# Side-chain swaps in a minibinder against acyl carrier protein

The target was acyl carrier protein from Actinomycetota.

Target sequence: MAHSADHRPSASDPPSALHRTRQPPSKGAPVDQELFARFKKCAVEVLSVSEDQIVPEARFGDDLDADSLDLVELVMALEEEFDISVPEEELEGIETVGQAYDLVAGKL

Starting binder: SEEARIFTRILRFRRFIRLLIEQGEAALARGDEYKIAKIRRHALRYRRGRAKYVDKIPPEMLGSFQFEKLDGVVARLEA

A model of the two together, with the target as the first chain:
């Protein structure tokens, strides 16, 4: 009697069905979180800012009071931390934390 | 390659030195105390970078690093 397949459950049934979202509630974003955490440590140390200021949309100049010397120092620290190299011309386009992070991530 | 990565870091270190000279001289000339204080922190990185890279710089490039000029600027910044 209750095996009628035709009721709101097609709306189905709680996502616990088959395609659970695997989005792990605990941090399951493995590489991005660790990679960004390592990046953030470098930025905090070089720029002398707090960790919560290091968000992708933050601008090095306007938001973090960083100058071109700070940016060069940050790149030197990132090259050592991640064992990468960044061609000098790529630095001229960097204005935000997210741009610098993307640059580092793209070298890995 | 590791050699290419080291060379890139040497070139970045040279740019760091050039900017430090230029910005240090400008800050001293204007009496810009906030910039002078900020630049003093960069002098510490210069000393560590010099110790790390000086023996790896190709001899034909050494003149372009202007170490003597920077040492003078740093002395004035720290006075």

Every structure and binding outcome here was predicted, with no affinity measurement behind it.

## R12→T

R12, on the binder's first helix, lay against target V75, M76 and E79, with a salt bridge to E79 and a hydrogen bond to the V86 backbone. Threonine left predicted binding about the same, so the starting design remained the incumbent. T12 still touched M76 and hydrogen-bonded to E79, perhaps compensating for the lost reach.

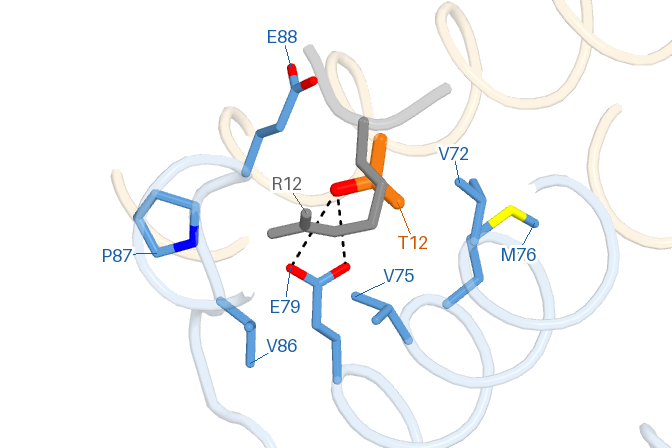
R12→T, with the old side chain gray, the new one orange, and target residues including M76, E79 and V86 blue. Here and below, any dashes link polar atoms that lie close in one sampled model; some don't hold up in repeat predictions, and the text doesn't count them.

## R5→Q and K38→Q

Binder R5 contacted target I84 and paired with D83, while K38, on the binder's second helix, formed salt bridges to target D65, D67 and D70. The double swap was computed to be neutral and was not kept. Q5 settled against target S85 and Q38 had no stable partner, suggesting that these salt bridges were dispensable.

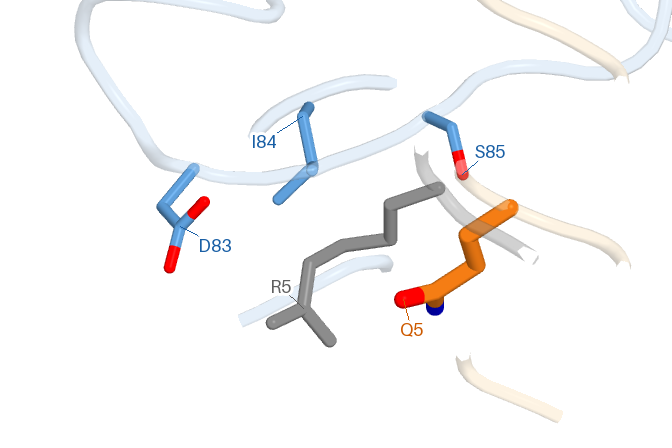
R5→Q beside target D83, I84 and S85.

## T8→Y

In the first helix, binder T8 only grazed target E79 and S85. Tyrosine made no appreciable difference to predicted binding, and the incumbent stayed. The ring merely brushed S85, so its extra bulk apparently went unused.

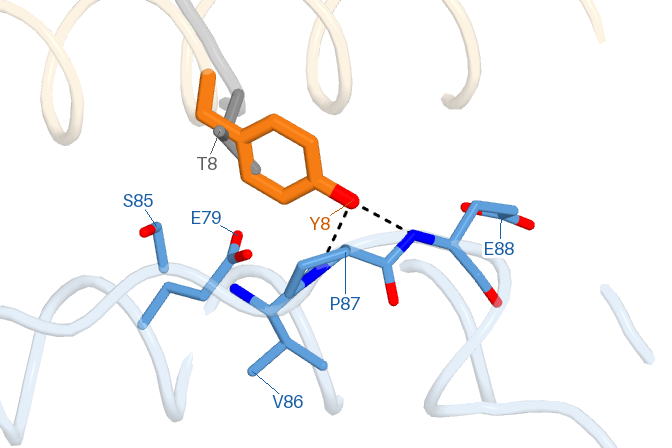
T8→Y near target E79, S85 and P87.

## L11→S and R45→K

Binder L11 had no lasting target contact, whereas R45, in the second helix, leaned on target E73 and paired with its charge. Computed binding hardly moved, and neither swap was retained. S11 stayed clear of the target, and K45 traded E73 for a hydrogen bond to the backbone of target E45.

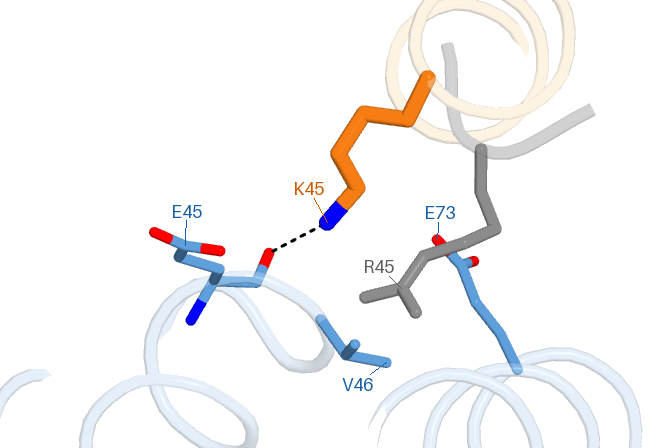
R45→K near target E45, V46 and E73, with the old binder superimposed on the new pose.

## L19→A and L20→F

Both of these first-helix leucines rested on target L69. Replacing them was predicted to impair binding, so they stayed. F20 still met L69, but A19 scarcely reached it. Lost hydrophobic cover was a plausible cause, although a poor fit of the ring could not be excluded.

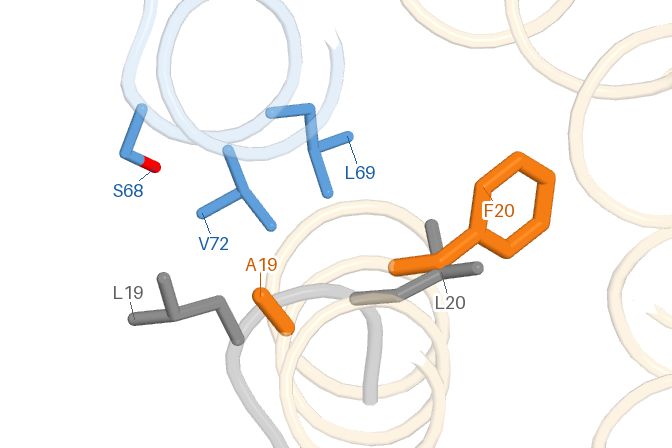
L19→A and L20→F with target S68, L69 and V72.

## Q23→F

Binder Q23, late in the first helix, hydrogen-bonded to target S68 and touched L69. Phenylalanine was predicted to improve binding greatly, and this variant became the incumbent. The ring lay across target D67 and L69, and binder L19 added contacts with target S68 and V72. Extending the nonpolar surface around L69 probably outweighed the lost hydrogen bond.

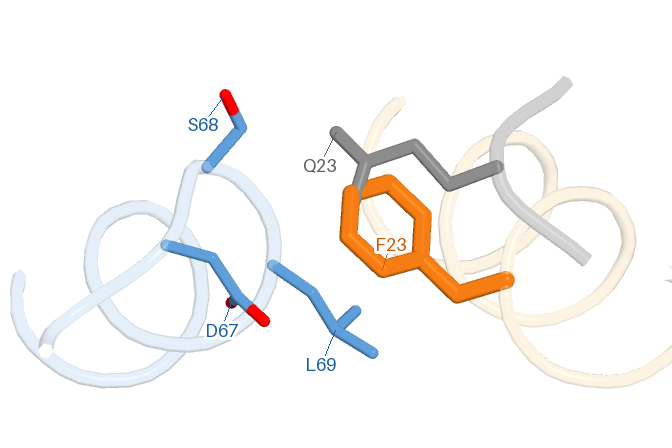
Q23→F beside target D67, S68 and L69.

## R12→E and R45→H

In the new incumbent, binder R12 formed salt bridges with target E79 and E88, and binder R45 with target E73 and E80. This pair of swaps was computed to be unfavorable and was dropped. H45 still touched target E73 and M76, but all four bridges were gone, and E12 placed a negative charge near E79. That repulsion was a likely contributor, though it was not tested alone.

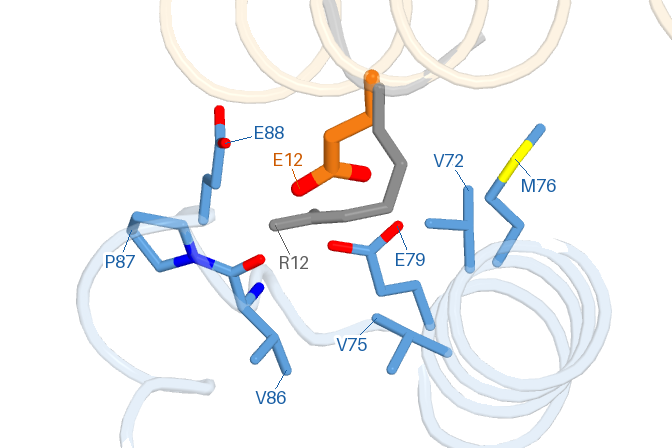
R12→E among target V75, M76, E79 and E88.

## R9→Q and R45→A

Binder R9, in the first helix, paired with target D83 and hydrogen-bonded to the E79 and I84 backbones. Binder R45 lay along target E73, M76 and A77, besides making its two salt bridges. Together the swaps were predicted to improve binding, and both were carried forward. Q9 stayed against E79 and kept the I84 bond, while A45 touched only E73. These contacts did not explain the gain, and neither swap could be credited separately.

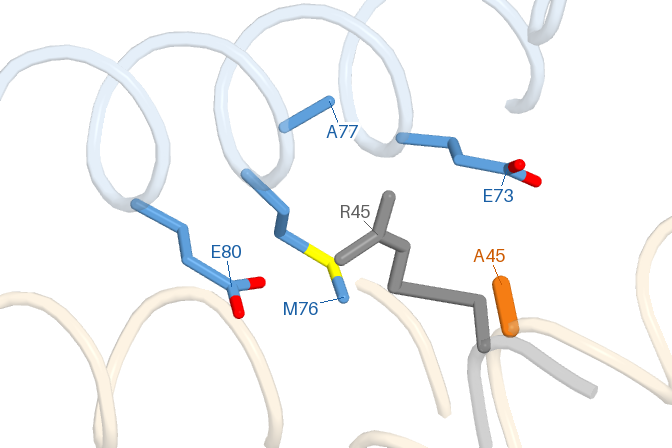
R45→A facing target E73, M76, A77 and E80.

## R15→L

Binder R15 reached from the first helix to form a salt bridge with target E88. With leucine, predicted binding was essentially unchanged, and the incumbent stood. L15 leaned on target V72 instead, possibly an even trade of ionic for hydrophobic contact.

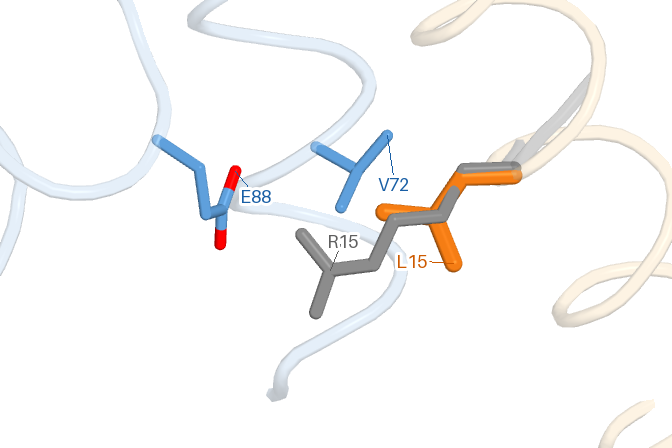
R15→L with target V72 and E88.

## F13→W and K38→H

In the first helix, binder F13 just brushed target M76, while binder K38 paired with target D67 and D70. The variant was computed to be strongly unfavorable and was discarded. W13 pressed against M76, and H38 hydrogen-bonded to D70 without either salt bridge. Since K38→Q had been tolerated in an earlier pair, lost charge alone seemed an insufficient explanation. Either new ring might have fitted poorly.

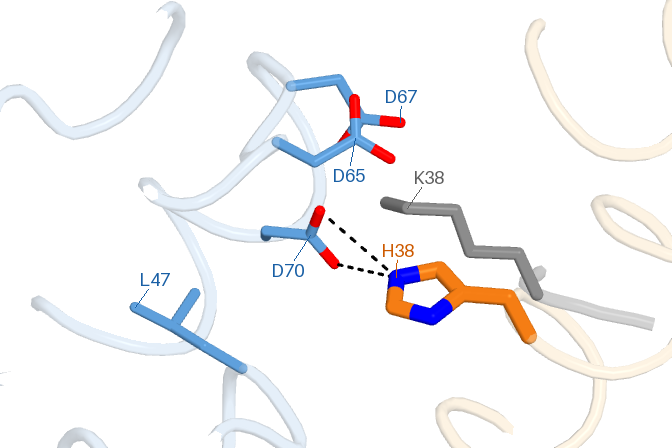
K38→H near target D65, D67 and D70.

## R12→T on the updated incumbent

Binder R12 still lay over target V75, M76 and E79, bridging to E79 and E88 and bonding to the V86 backbone. This time threonine was computed to be favorable, and it joined the incumbent. T12 touched all three of V75, M76 and E79 and hydrogen-bonded to E79. Binder T8 also gained contact with target P87, and binder F13 with M76. The shorter side chain may have let the helix seat more snugly once the other swaps were present.

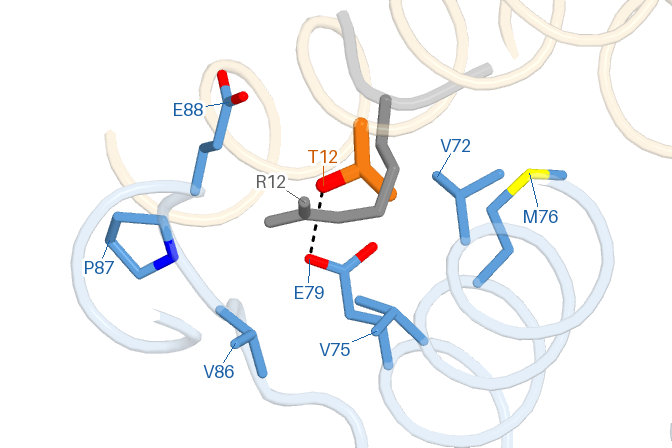
R12→T among target V75, M76, E79 and P87.

## H42→Y

From the second helix, binder H42 contacted target L69, D70 and E73, hydrogen-bonding to both acids. Tyrosine was predicted to impair binding and was not adopted. Y42 kept the bond to D70 but lost the one to E73. Histidine's compact ring, with two nitrogens, was probably better shaped to span both carboxylates.

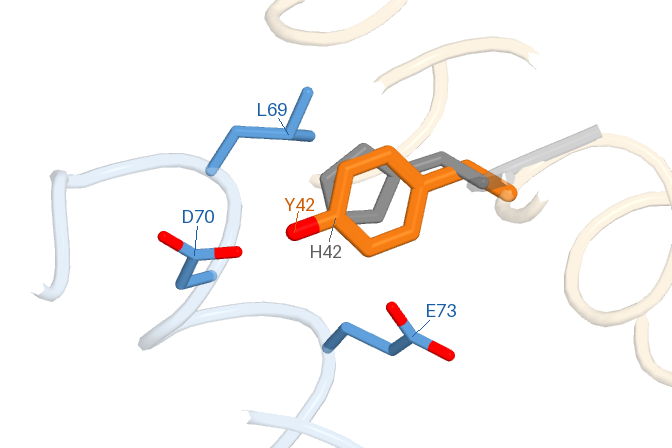
H42→Y beside target L69, D70 and E73.

## R48→Y and K52→L

Farther along that helix, binder R48 formed a salt bridge with target E80, which binder K52 only skimmed. The swaps had little effect on computed binding and were set aside. Y48 lay against E80 and hydrogen-bonded to it, perhaps replacing the bridge, while L52 remained marginal.

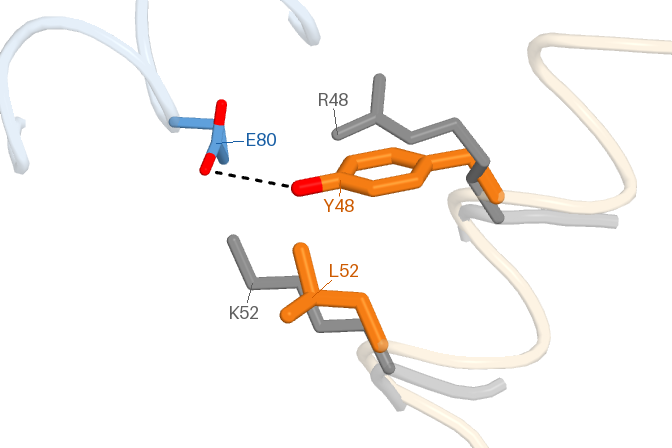
R48→Y and K52→L near target E80.

## F13→Y

Binder F13 now rested on target M76. Adding a hydroxyl left predicted binding level with the incumbent, which kept phenylalanine. Y13 made the same contact, suggesting that the shared ring was sufficient.

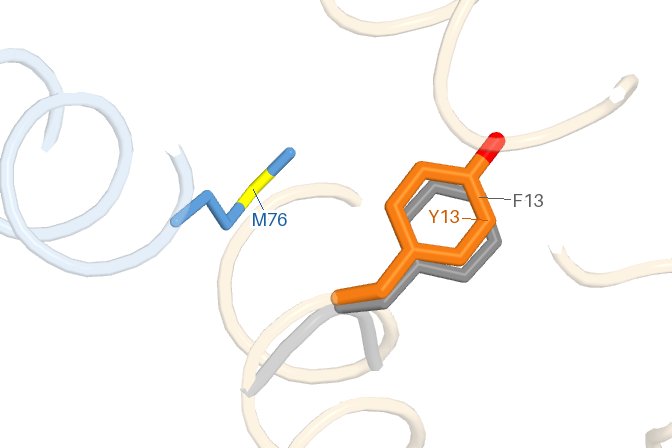
F13→Y beside target M76.

## K52→A

Binder K52 made only glancing contact with target E80. Trimming it to alanine was computed to be neutral, so the incumbent was unchanged. A52 had no persistent partner, consistent with a position at the fringe of the interface.

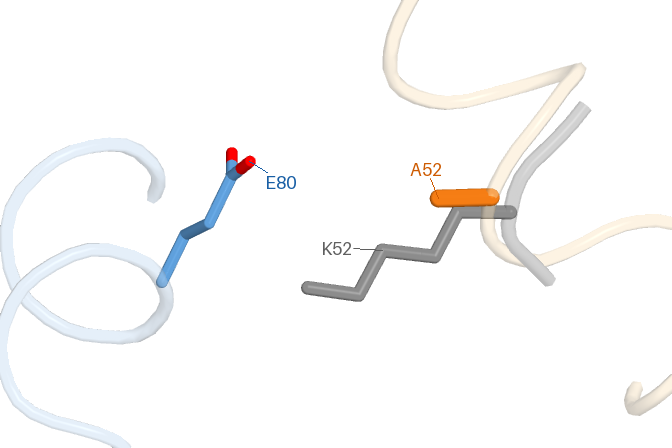
K52→A near target E80.

## T12→Y

Binder T12 sat against target V75, M76 and E79, hydrogen-bonded to the last. Tyrosine was predicted to impair binding severely, and threonine stayed. Y12 contacted target V72, V75, E88 and L91, abandoning M76 and E79. The rigid ring probably could not fit where small threonine and flexible arginine both had.

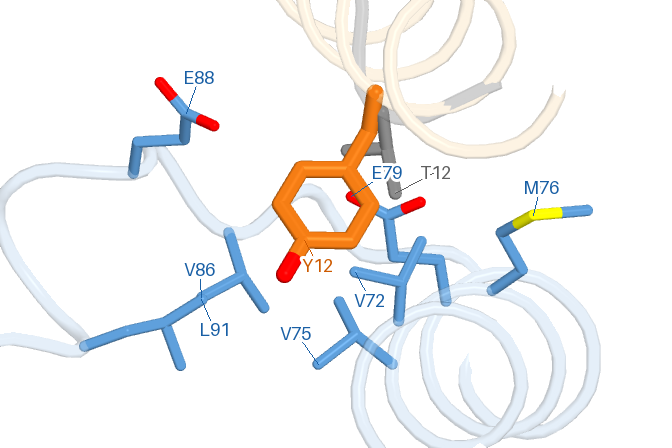
T12→Y among target V72, V75, M76, E79, E88 and L91.

## The final design and what the target wants

The best design carried R9→Q, R12→T, Q23→F and R45→A. It was predicted to bind far better than the start, with a confidently modelled interface.

Final binder: SEEARIFTQILTFRRFIRLLIEFGEAALARGDEYKIAKIRRHALAYRRGRAKYVDKIPPEMLGSFQFEKLDGVVARLEA

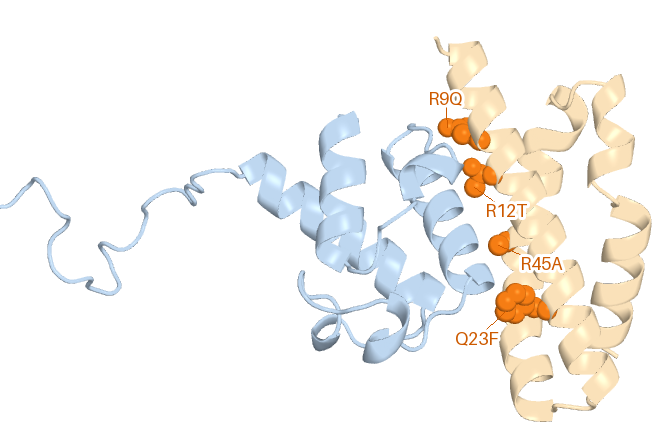
The final complex, with the target pale blue, the binder pale orange and the side chains that differ from the start as orange spheres.

The predictions favored hydrophobic cover around target L69 and V72, supplied by binder F16, L19, L20 and F23. The ring at 23 gave the clearest gain, while F16 was never varied. They also favored a small polar threonine at binder position 12, against target V75, M76 and E79, and histidine at binder 42, spanning target D70 and E73. Phenylalanine or tyrosine served at binder 13, and binder Q9 and A45 were favored as a pair.

Although the target surface was acidic, several salt bridges could go without predicted cost. The changes to avoid in the binder were tyrosine at 12 or 42 and three combinations: L19→A with L20→F, R12→E with R45→H, and especially F13→W with K38→H.